Biochemist: The target is Integrator complex subunit 15 (IntS15) from Drosophila melanogaster: MSMSIDSNKLLLRKGDMKLDNYPTCAVEALTRLETLIASRNKQNMVMQIISEFIFLERTPKDGDVRKSQALPISQMNLFQEFQLIIALIEYFSRPGRDATRNAIFLSLFGSHLTPQRSKLLSRLISTAVSGSVAPLLSSAGTWMQQVGCKTPLSLEVAQNIVSDFISYSRKTPEQLKQLPMVGPHFAANFMVAVADLYLNEQRSPTLNPPPDALLDTITEWMMENPTLCQASQQPLVLPAGAIAMPFTTPLAGLLRWVVLAPLVSNRSAYSNLHLSLLRALQQLVSSGESTALPSQDLMQIVKSLQSYCARLAESKTDPQADAAYQKCMERFAQAVQIALSSNCITNQIQLLCLLESLPPHKLMKIVIEAHKK

The starting nanobody is: EVQLVESGGGLVQAGGSLRLFCAASGFTFSDYAMAWLRQAPGKRREWVALISEGGSTYYADSVKDRFTISRDNAKNTVSLQMNSLKPEDTAIYFCAKDYRDYFSKLDYWGQGTQVTVSS

All structures and outcomes here are computed predictions, untested by experiment.

Numbering each chain sequentially, the first round puts D31W in the binder's CDR1 and S52W in CDR2. What's the binding verdict?

Structural biologist: Indifferent: no real change is predicted. Neither design docks convincingly, so no contacts can be assigned, and the starting sequence stays.

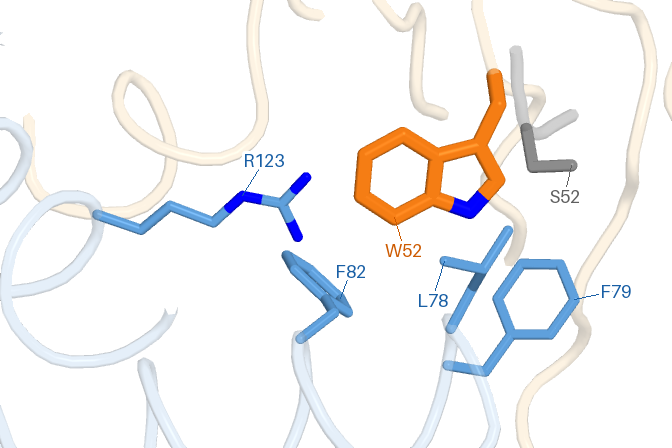
S52W with target Leu78, Phe79, Phe82 and Arg123, showing the old side chain in gray, the new in orange and target residues in blue. Each close-up shows one of several predicted models, with close polar atoms joined by dashes; some don't hold up in repeat predictions, and the text doesn't count them.

Biochemist: Do Y32W, S52V and Y102W, one in each CDR, raise, lower or preserve binding?

Structural biologist: They preserve the poor prediction. The binder still has no reliable placement, and the mutations are dropped.

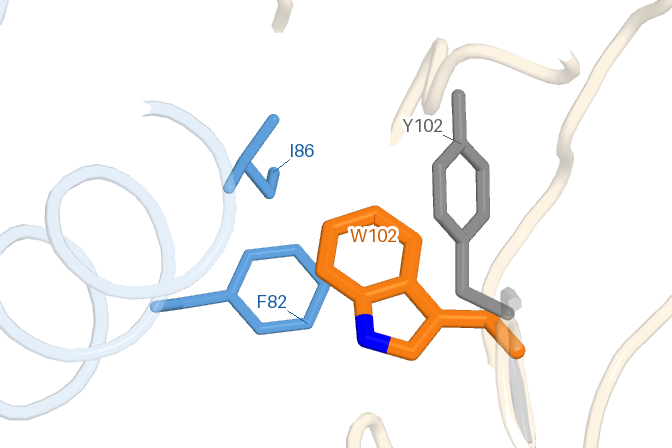
Y102W with target Phe82 and Ile86.

Biochemist: Do A33D in CDR1, framework D61A and S104R in CDR3 reduce affinity?

Structural biologist: No, predicted affinity seems equally poor. This becomes the best design so far and all three carry forward, though no dependable contacts show an advantage.

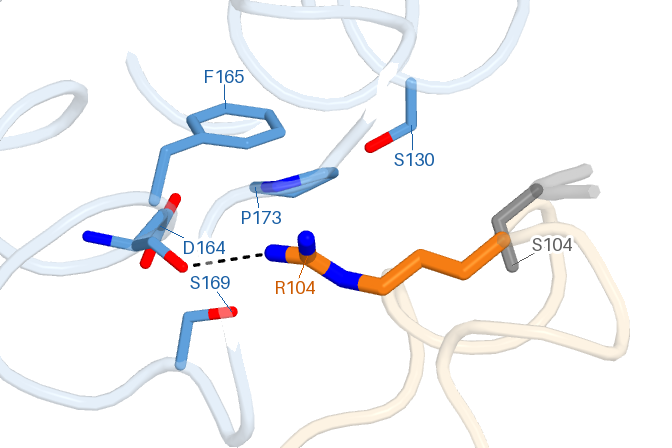
S104R with target Ser130, Asp164 and Phe165.

Biochemist: With Y32V in CDR1 and D98E in CDR3, does that design gain or lose affinity?

Structural biologist: Neither; the prediction stays poor and the docking uncertain. Both are discarded.

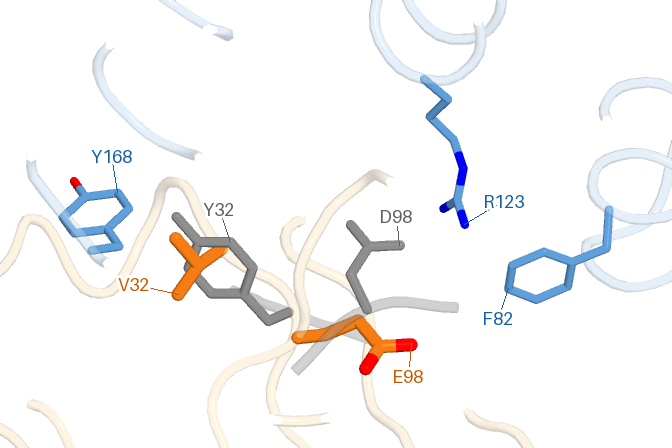
Y32V and D98E with target Phe82, Arg123 and Tyr168.

Biochemist: What's the verdict on D33I in CDR1 with K97W and F103T in CDR3?

Structural biologist: Indifferent: modelled binding is just as poor, with no trustworthy interface to interpret. None is kept.

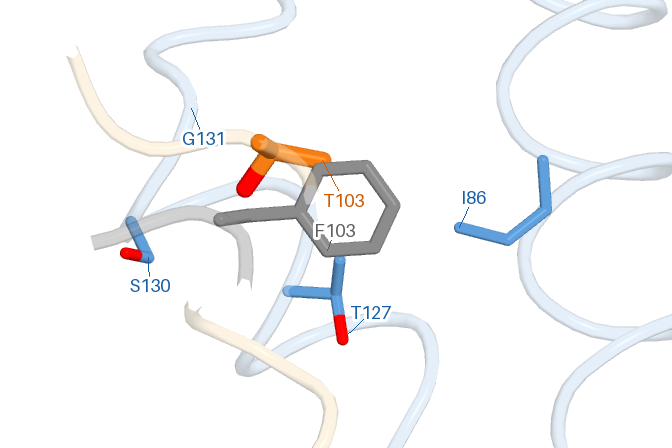
F103T with target Ile86, Thr127 and Ser130.

Biochemist: Next, D33A restores the CDR1 alanine, alongside framework A61K and R100M in CDR3. Is binding raised, lowered or preserved?

Structural biologist: Raised greatly, in the prediction, making this the best design so far. The binder now has a defined position: its Ala33 rests against target Leu78 and its Met100 against target Arg123, while Lys61 makes no lasting contact. Methionine may remove repulsion between two arginines while keeping a long side chain for packing, but this round cannot separate the three mutations.

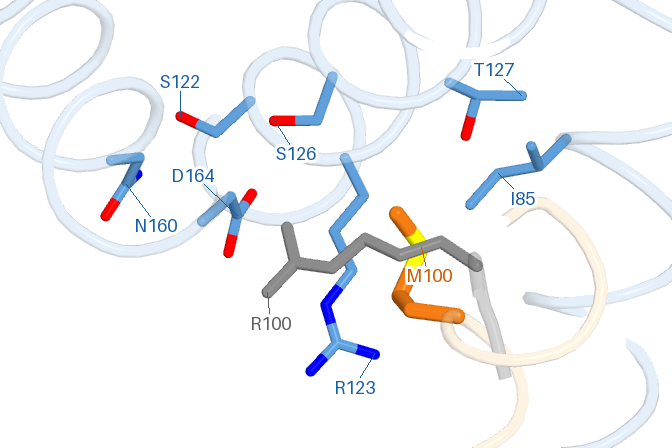
R100M with target Arg123, Ser126 and Thr127.

Biochemist: In CDR3, Tyr99 now touches target Leu78, Glu81, Phe82, Ile85 and Arg123, hydrogen bonding to Glu81 and Arg123. Binder Lys105 meets target Gln175. Do Y99E and K105S reduce affinity?

Structural biologist: Yes, predicted affinity falls sharply, and the binder no longer docks reliably. Both are rejected. I suspect glutamate suits that largely hydrophobic patch poorly, especially beside acidic Glu81, although K105S could contribute.

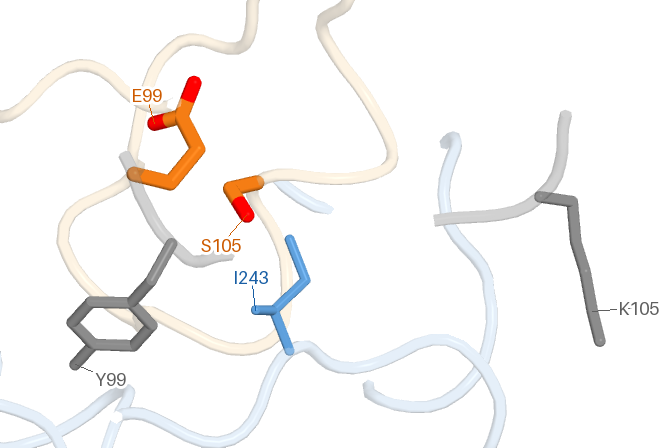
Y99E and K105S with target Ile243, the old binder overlaid on the new pose.

Biochemist: Binder Tyr108, also in CDR3, lies against target Ser169 and Pro173, and Lys105 against Gln175. Does a K105L, Y108S variant gain or lose affinity?

Structural biologist: It loses predicted affinity and is set aside. Leu105 touches target Pro173 and Gln175, Ser108 touches target Tyr168 and Ser169, and binder Trp109 gains packing and a hydrogen bond with Tyr168. However, binder Val2 leaves Tyr168, and binder Leu50 leaves target Leu78 and Phe79. Those losses may outweigh the gains.

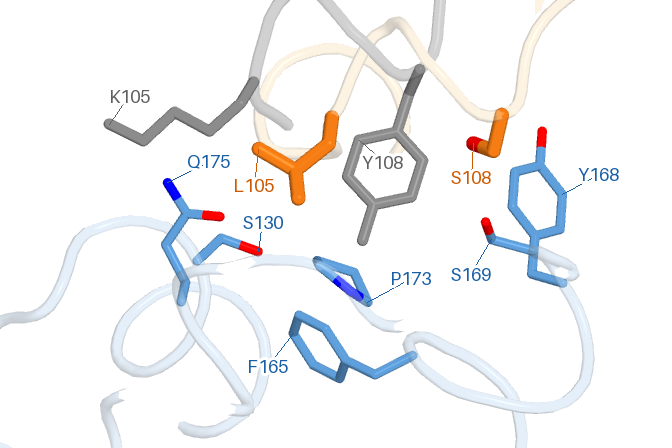
K105L and Y108S with target Tyr168, Ser169, Pro173 and Gln175.

Biochemist: From the same Lys105 and Tyr108, what's the verdict on K105W with Y108S?

Structural biologist: Indifferent: expected binding is about the same, and neither is adopted. Both positions lose steady contact, and Leu50 loses Phe79. New hydrogen bonds may compensate, one joining the backbones of Val2 and target Tyr168, another joining binder Asp107 to target Gln175. Alongside Ser108, tryptophan thus seems better tolerated than leucine.

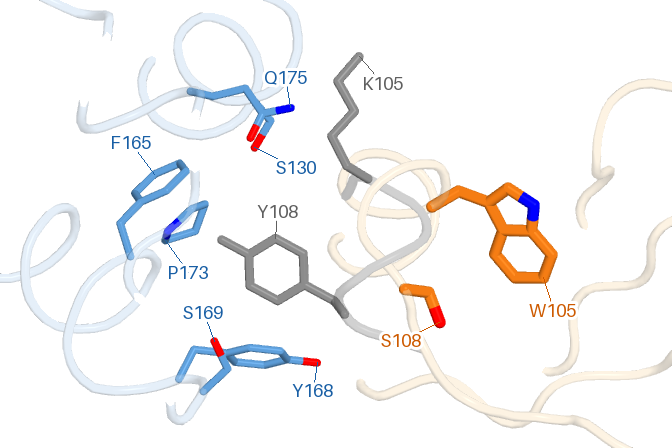
K105W and Y108S with target Tyr168, Pro173 and Gln175.

Biochemist: Binder Asp31 and Tyr32 in CDR1 and Ser56 in CDR2 have no consistent target partners. Do D31S, Y32N and S56H raise, lower or preserve binding?

Structural biologist: They raise predicted binding and join the best design so far. The replacements have no consistent partners either, so contacts don't explain the gain. An effect on loop shape or charge is possible.

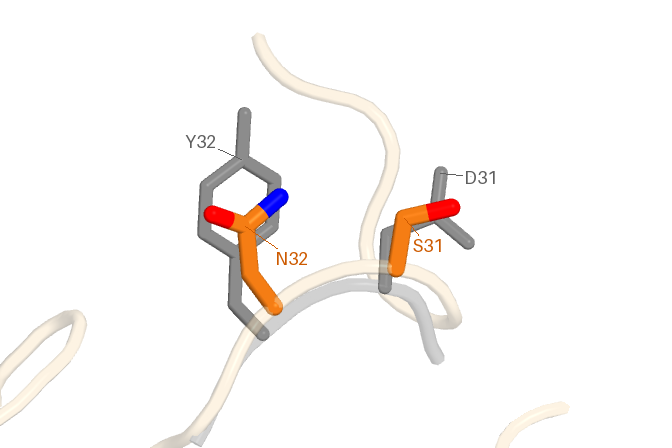
D31S and Y32N, with no target residue near enough to draw.

Biochemist: Tyr99 keeps its contacts around target Glu81 and Arg123. Binder Tyr102 touches target Phe82, and Tyr108 now touches target Tyr168 and Pro173. Do Y99I, Y102W and Y108W reduce affinity?

Structural biologist: Yes, computed affinity drops steeply, and no credible docking remains. None is kept. Isoleucine lacks Tyr99's ring and hydrogen-bonding hydroxyl, a plausible cause, though the bulkier tryptophans may also fit badly.

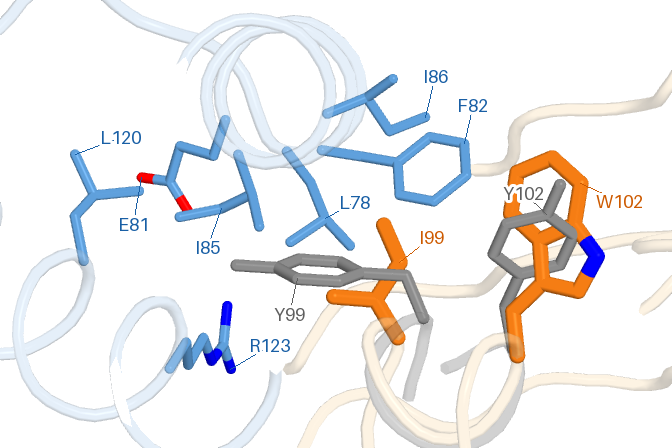
Y99I and Y102W with target Leu78, Glu81, Phe82, Ile85 and Arg123.

Biochemist: Arg104 in CDR3 forms a salt bridge with target Asp164 and leans on Tyr168. Does R104H gain or lose affinity?

Structural biologist: Neither; modelled affinity is roughly conserved, and arginine stays. Histidine hydrogen bonds to target Ser130 and sits against Asp164 and Phe165. Binder Asp107 and Tyr108 gain backbone hydrogen bonds to target Lys171, and Leu50 reaches Phe82, while Tyr108 loses Pro173. The salt bridge appears replaceable by other contacts.

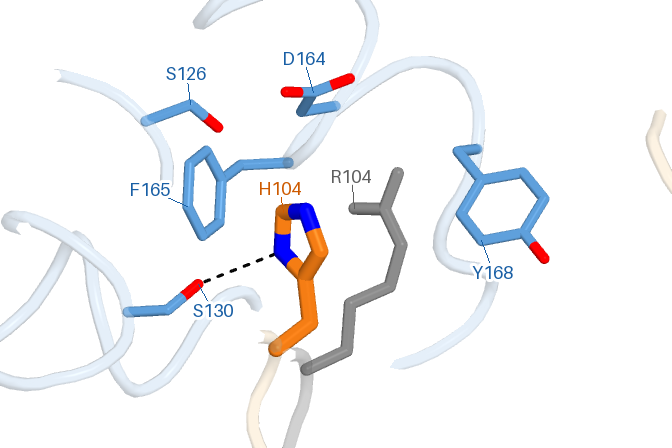
R104H with target Ser130, Asp164, Phe165 and Tyr168.

Biochemist: What's the verdict on Y108S alone, replacing the ring that meets target Tyr168 and Pro173?

Structural biologist: Indifferent: little change is predicted, and tyrosine stays. Ser108 and the Val2 backbone hydrogen bond to target Arg170, while binder Leu106 settles against Tyr168, perhaps making up for the ring.

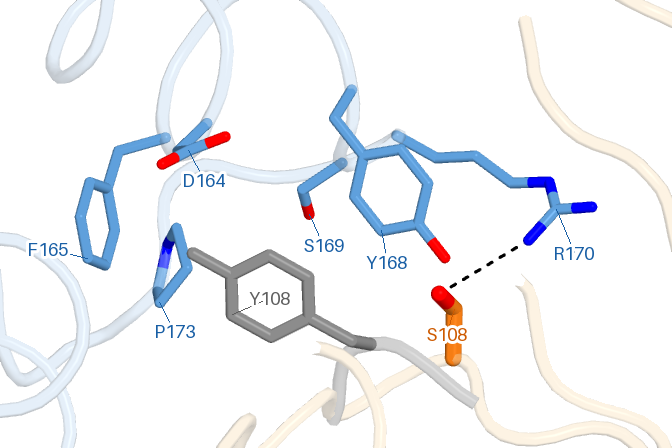
Y108S with target Tyr168, Arg170 and Pro173.

Biochemist: Binder Ala33 touches target Leu78, binder His56 has no stable partner, and Tyr108 sits as before. Do A33S, H56Y and Y108S raise, lower or preserve binding?

Structural biologist: They lower predicted binding slightly and are dropped. Ser33 still touches Leu78, and Ser108 makes a backbone hydrogen bond to target Arg170. Binder Tyr58 replaces Leu50 against Leu78, while Arg104 trades its salt bridge and Tyr168 contact for a hydrogen bond to target Ser169. Since Y108S alone is neutral, the cost probably involves the other mutations or the combination.

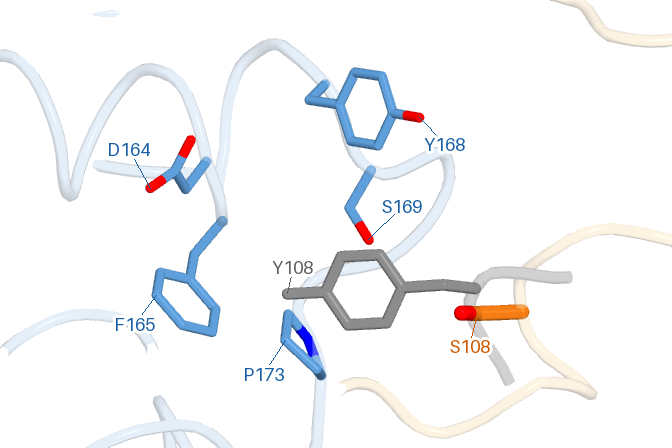
Y108S with target Asp164, Tyr168, Ser169 and Pro173.

Biochemist: Which design is best overall?

Structural biologist: The one from the tenth round, predicted to bind far better than the start. It carries D31S, Y32N, S56H, D61K, R100M and S104R: EVQLVESGGGLVQAGGSLRLFCAASGFTFSSNAMAWLRQAPGKRREWVALISEGGHTYYAKSVKDRFTISRDNAKNTVSLQMNSLKPEDTAIYFCAKDYMDYFRKLDYWGQGTQVTVSS

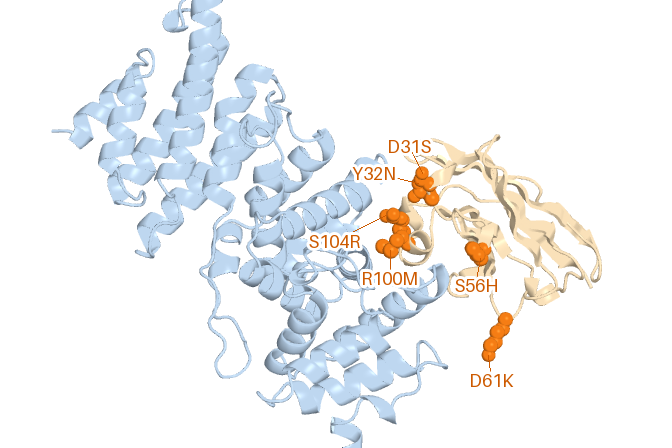
The final complex, with the target pale blue, the binder pale orange and side chains that differ from the start as orange spheres.

Biochemist: What does this target want from a binder?

Structural biologist: The predictions favor aromatic and nonpolar cover for its helical surface around Leu78, Phe79, Phe82, Ile85 and Ile86. The binder supplies Tyr99, Tyr102 and Phe103 from CDR3, supported by Ala33, Trp47, Leu50 and Tyr58. Target Arg123 takes a salt bridge from binder Asp98, a hydrogen bond from Tyr99 and packing from uncharged Met100.

Around target Asp164 and Tyr168, binder Val2, Asp101, Arg104 and Tyr108 form a patch that looks more forgiving, accepting histidine at 104 or serine at 108.

The predictions also favor keeping binder Ser31, Asn32 and His56 together. They argue against replacing Tyr99, restoring arginine at 100 or pairing Leu105 with Ser108, though each warning rests on mutations made in combination.